# Binding an exposed strand and its flanking loops

An exposed β-strand poses a double chemical problem. Its backbone offers hydrogen bonds, while its side chains present a patchwork of greasy, polar and charged groups that a partner must accommodate. Here the strand belonged to a bacterial DUF3467 domain-containing protein, and the partner was an 82-residue minibinder. All structures and outcomes were computed, with predictions rather than experiments deciding each comparison.

Target sequence: MENNNQEGQLNIELDEKTAEGIYSNLAIINHSNTEFVLDFISIMPGVPKAKVKSRIVLTPQHAKRLLGALHENIKRFENQHGEIKETEQPNIPLNFGPTGQA

Starting binder: GLPEWVKSLVEYLKEQRKKYGSGQVVFLDGIPLTKEEIEAILDATDELYITDVPNEEDLKNLPDVDVEILGDNSKLYRLRKQ

The predicted pose of the binder on its target:
Amino acid sequence: MENNNQEGQLNIELDEKTAEGIYSNLAIINHSNTEFVLDFISIMPGVPKAKVKSRIVLTPQHAKRLLGALHENIKRFENQHGEIKETEQPNIPLNFGPTGQA
Amino acid sequence: GLPEWVKSLVEYLKEQRKKYGSGQVVFLDGIPLTKEEIEAILDATDELYITDVPNEEDLKNLPDVDVEILGDNSKLYRLRKQ
């Protein structure tokens, strides 16, 4: 009979390659009447070419909702870790002199 | 000349814009661009958002480019052709 498997239920799997994730500092957003297309790219200075690492396709409604969800998640991050600022003190090599002071 | 990654990006933007039409946005975080690179990218896309501008005077010298500065502590520059 059929039912040779039940793999069709709902399988959410994260393969090893995808689980590594991608660093992205370049996003390209396109849209049509029916979809938003987000391309994520990593640019490293000195590297001659960049590749689109990931393409995400969303309906316009989903894209709008995702914007709201990300906004809320950032608010939670800031409530727990403080405001995200460009001058937030990164512990870059500088702190290997004296901590906070020389 | 333009770095290869910029040339590659420009070609990609033109292909995608041809497919999807106007309204394309490019967001580049943390990588400074020269005036020539900005001009090349803006020739290929509709809006460019960048966060690292070492010399803001270069933005003033971009003909026919609208520059809007957004954000507070981590300036976000929106560039687009007039």

In the starting model, binder V25, F27 and D29 paired their backbones with target I29, A27 and N25. The binder's first helix lay alongside, setting W5, L9, Y12 and Y20 against target I43, L26, I28 and V37, respectively. Each candidate was made from the current lead and compared with it, and every swap was in the binder.

## The binder's loops and periphery

The first candidate combined S to P at position 22 with I to W at position 31, and it outperformed the start in silico. Binder I31 had rested against target I43, whereas tryptophan also reached M44 and P45, plausibly burying more of that nonpolar loop. P22 only grazed target H31. Elsewhere, binder N73 gained a hydrogen bond to target E83, while binder E4 and D29 lost some packing. Neither swap was tested alone, and both were carried forward.

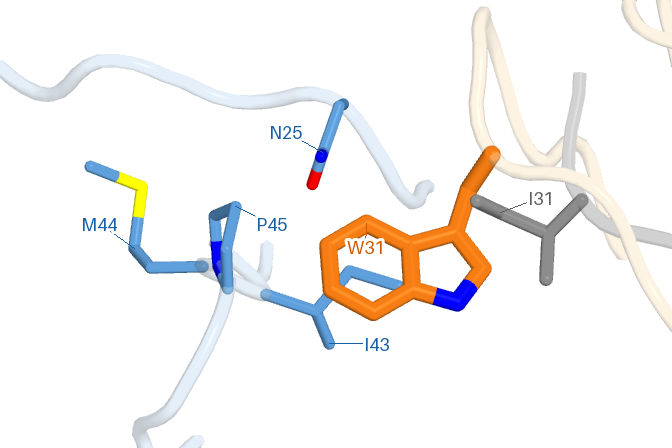
I to W at position 31 is shown with the old side chain gray, the new one orange, and target N25, I43, M44 and P45 blue. These views use one predicted model apiece and draw its polar contacts as dashes; some don't hold up in repeat predictions, and the text doesn't count them.

V to P at position 53 left the ranking about the same. Neither residue at this loop position held a steady target contact, and new contacts between the binder's first helix and target P48 and K49 brought no net gain. The current lead stayed.

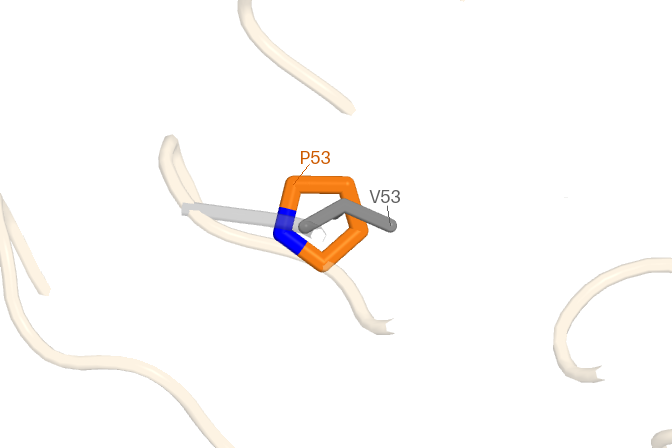
V to P at position 53 is shown with no target residue near enough to draw.

D to N at position 64, together with L to I at position 70, came out ahead in the prediction. One swap removed a loop charge and the other moved a side-chain branch in the third strand. Neither position engaged the target before or after, so the contacts did not explain the gain. Both entered the current lead.

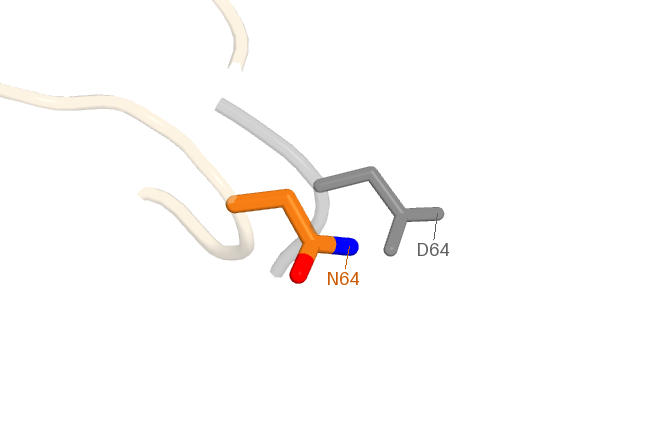
D to N at position 64 appears without any target residue in drawing range.

The next candidate, K to L at position 35 with K to Y at position 60, ranked about level and was set aside. Both helical positions lacked steady target contacts with or without their positive charges.

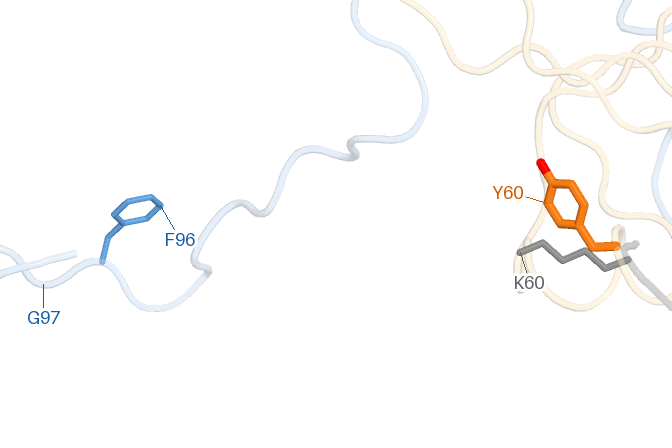
K to Y at position 60 is shown with target F96 and G97.

## The helix face and the target loop around E86

W to K at position 5 underperformed by a wide margin in silico. Near the start of the first helix, tryptophan had leaned on target I43 and made a backbone hydrogen bond with P48. Lysine kept neither contact, suggesting that the broad ring both covered a hydrophobic surface and held the backbone in place.

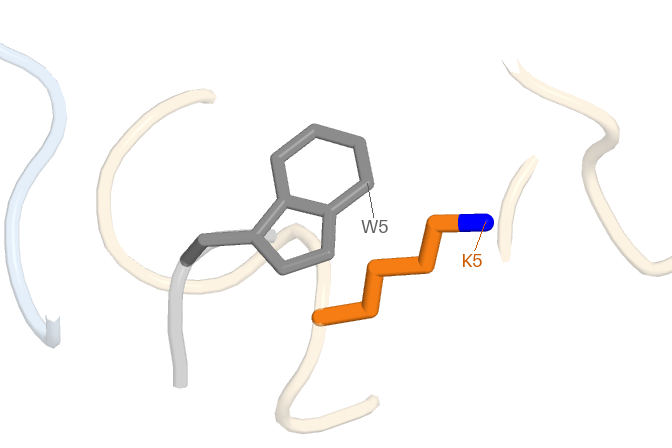
W to K at position 5 is shown with the old binder laid onto the new pose and no target residue near enough to draw.

S to E at position 74 ranked lower and was also dropped. The loop serine had brushed target E86, while glutamate made no steady contact. Repulsion between the carboxylates was a plausible cause.

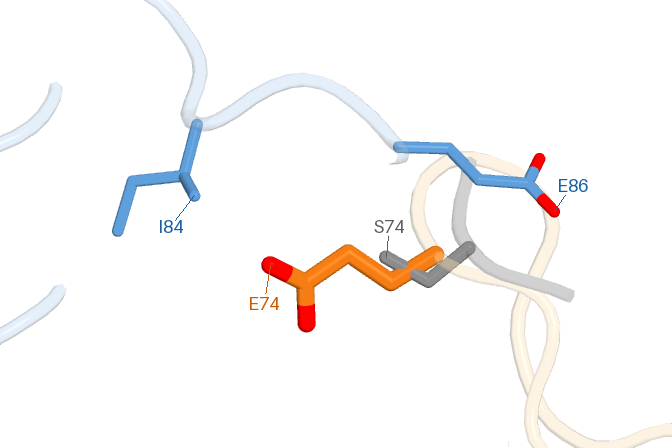
S to E at position 74 appears beside target I84 and E86.

Y to F at position 12, paired with N to S at position 61, finished about even and was not kept. In the first helix, phenylalanine preserved the ring's packing against target I28 and V52 but lost the hydrogen bonds to D39 and R55. Position 61, in the third helix, made no steady contact either way. The tyrosine hydroxyl thus seemed dispensable, perhaps because its bonds only repaid the cost of leaving water.

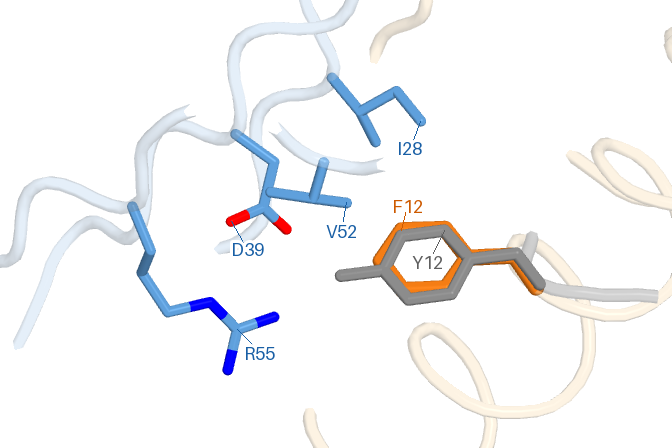
Y to F at position 12 is shown among target I28, D39, V52 and R55.

Combining Y to V at position 20 with D to T at position 29 put the candidate far behind in the prediction. Binder Y20 had covered target N30 and V37 from the helix, and binder D29 had paired with target N25 from the strand. The altered binder could not be placed reliably. Losing the aromatic ring or disturbing the strand could each have contributed, and both swaps were discarded.

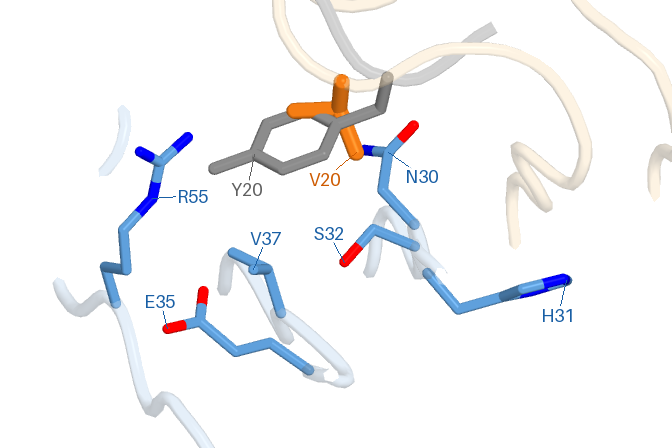
Y to V at position 20 is shown with target residues including N30, H31 and V37.

L to K at position 9 with N to E at position 73 also ranked far lower, leaving the current lead unchanged. Helical L9 had nestled against target L26, while loop residue N73 had skimmed target E83 and E86. The new binding arrangement was too uncertain to interpret. A charge in a greasy patch and an acid near other acids were both plausible liabilities.

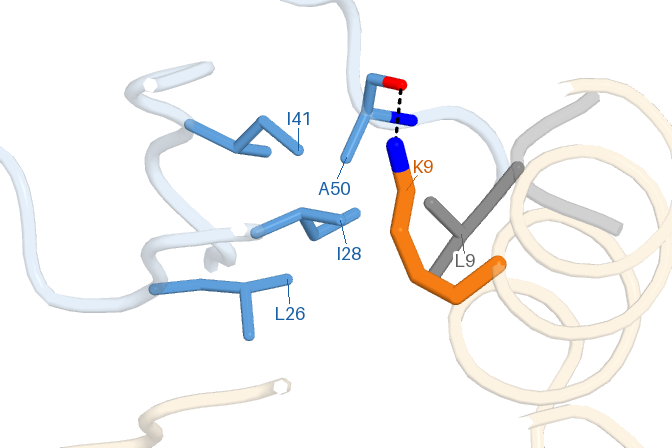
L to K at position 9 appears with target L26, I28, I41 and A50.

S to L at position 74 outperformed the current lead in silico and was carried forward. Where serine had only grazed target E86, leucine lay against K85 and E86, and neighbouring binder N73 gained a backbone hydrogen bond with E86, although binder K75 lost its packing there. Charged side chains have nonpolar stems, and leucine probably used these without the repulsion a glutamate would face.

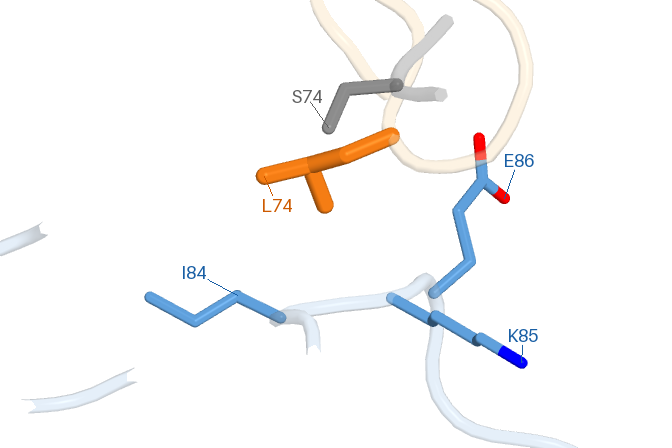
S to L at position 74 is shown with target I84, K85 and E86.

## The paired strand and its flanks

D to G at position 29 plus L to Y at position 74 came out far behind and was dropped. Glycine lost the backbone hydrogen bond to target N25. The strand pairing also rearranged: binder Q24 and V26 gained backbone bonds to target I29 and A27, and Q24 lost its contacts with target I28 and N30. Tyrosine still met target K85 and E86 and added I84. A strand loosened by flexible glycine was therefore a reasonable suspect, though neither swap was isolated.

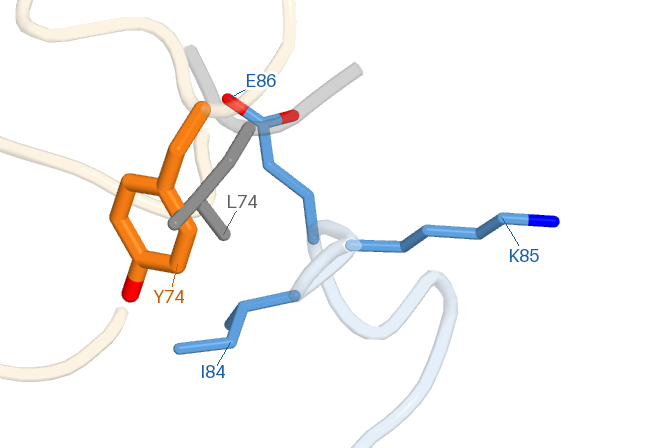
L to Y at position 74 appears beside target I84, K85 and E86.

S to E at position 8 made no appreciable difference to the ranking and was not adopted. The helical serine had lightly touched target A50, whereas glutamate formed a salt bridge with target K49. Water competes strongly for charged groups, which may explain why the new pair added so little.

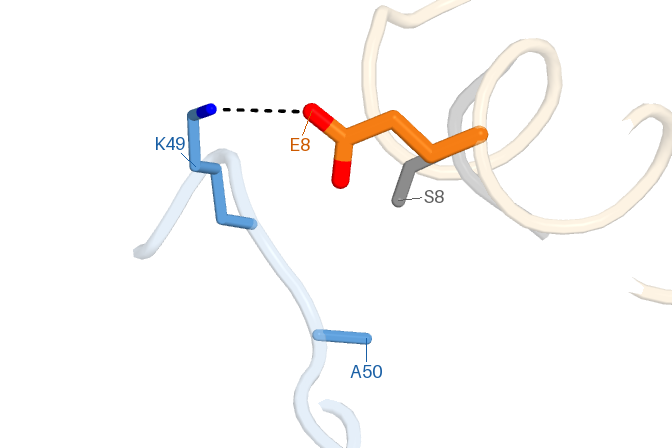
S to E at position 8 is shown with target K49 and A50.

A candidate carrying S to F at position 8 and V to W at position 26 underperformed heavily in silico. Phenylalanine, like serine, merely brushed target A50. In the strand, valine had skimmed target L26 and A27, while tryptophan pressed against L26 and I28, and binder V25 lost its packing against target I29. Added bulk may have strained the fit, but the contacts did not settle the cause. Neither swap was kept.

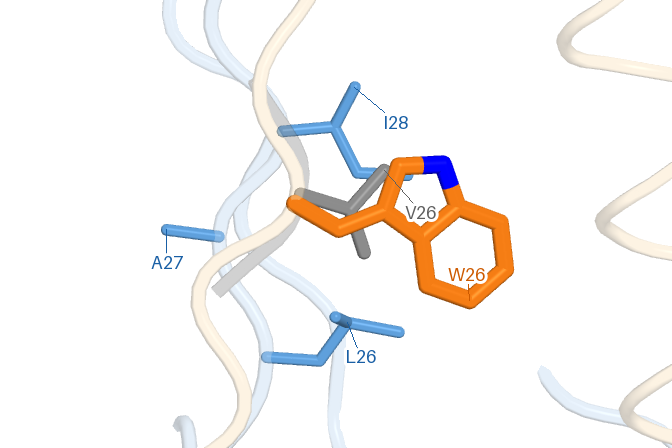
V to W at position 26 appears with target L26, A27 and I28.

With R to Q at position 17, the ranking held steady and the current lead remained. Both side chains only just reached target N30 from the helix, so the positive charge seemed to matter little.

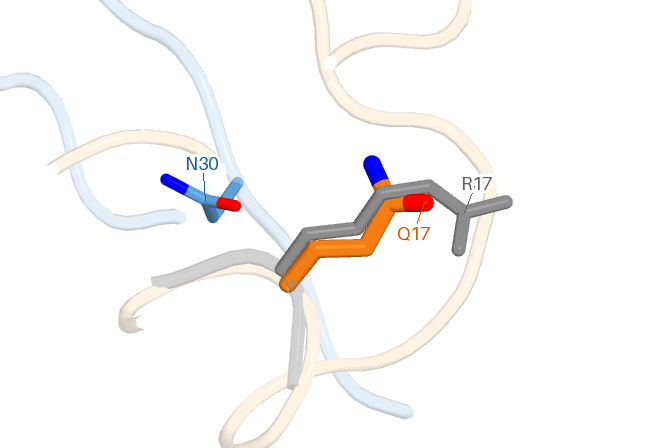
R to Q at position 17 is shown beside target N30.

W to V at position 31 with L to R at position 74 ranked far lower and was discarded. Valine gave up target I43, M44 and P45, making only a glancing contact with N25. Arginine lay along target E86 and T87 and hydrogen-bonded to the E86 backbone, but binder N73 lost its own backbone bond there. Uncovering the hydrophobic loop was a likely cost, although it could not be separated from arginine's effect.

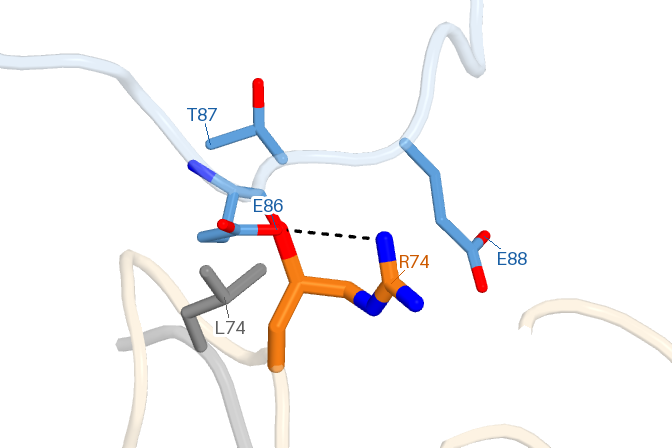
L to R at position 74 is shown with target E86, T87 and E88, the old binder laid onto the new pose.

V to A at position 25 came out about even in the prediction and was not retained. Alanine lost the side-chain packing against target I29 but kept the backbone hydrogen bond, suggesting that this strand position worked mainly through its backbone.

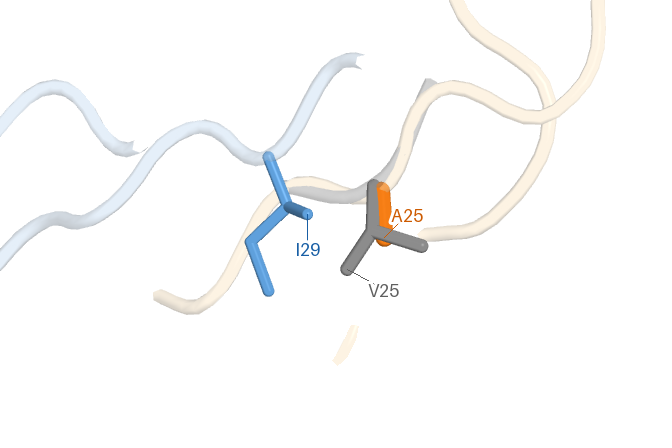
V to A at position 25 appears beside target I29.

Q to Y at position 24 fell far behind in the prediction. Just before the strand, glutamine had fitted against target I28 and N30 and hydrogen-bonded to N30. Tyrosine kept the packing but lost that bond, and binder Y20 lost contact with target N30 and V37. The larger ring probably both removed a polar match and disturbed the neighbouring helix.

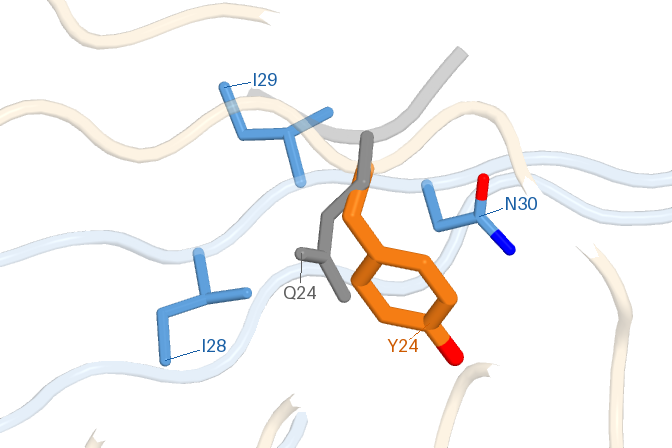
Q to Y at position 24 is shown with target I28, I29 and N30.

## The whole interface

The best design overall was the candidate that introduced L74, which also carried P22, W31, N64 and I70. It ranked far higher than the start, and its interface was predicted with confidence.

Final binder: GLPEWVKSLVEYLKEQRKKYGPGQVVFLDGWPLTKEEIEAILDATDELYITDVPNEEDLKNLPNVDVEIIGDNLKLYRLRKQ

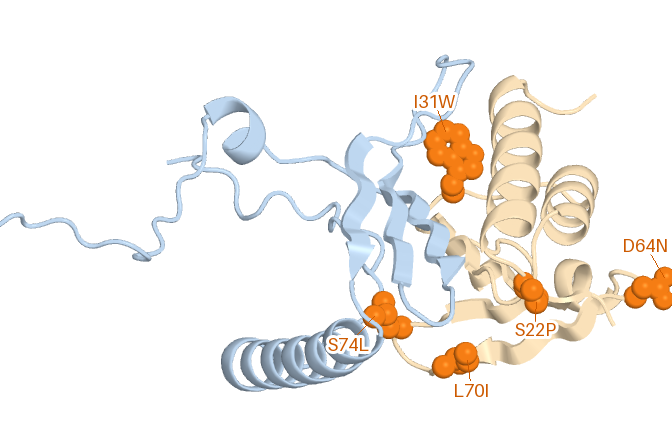
The final complex is shown with the target pale blue, the binder pale orange, and side chains that differ from the start as orange spheres.

The predictions favored a binder that paired its backbone at positions 25, 27 and 29 with the target strand and covered the adjoining nonpolar surface. Single swaps most clearly supported a large aromatic at position 5, a hydrogen-bonding glutamine at 24 and an aliphatic side chain at 74. Paired swaps pointed less directly to leucine at 9, aromatic rings at 20 and 31, and keeping aspartate at 29. Either tyrosine or phenylalanine served at 12, and alanine sufficed at 25.

The predictions disfavored lysine at binder position 5, an acid at 74 and a bulky ring at 24. With less certainty, they also warned against charge at 9 or 73, glycine at 29 and tryptophan at 26. Added contacts did not reliably raise the ranking, and the favored designs extended onto the target's loops while leaving the strand pairing and helix face intact.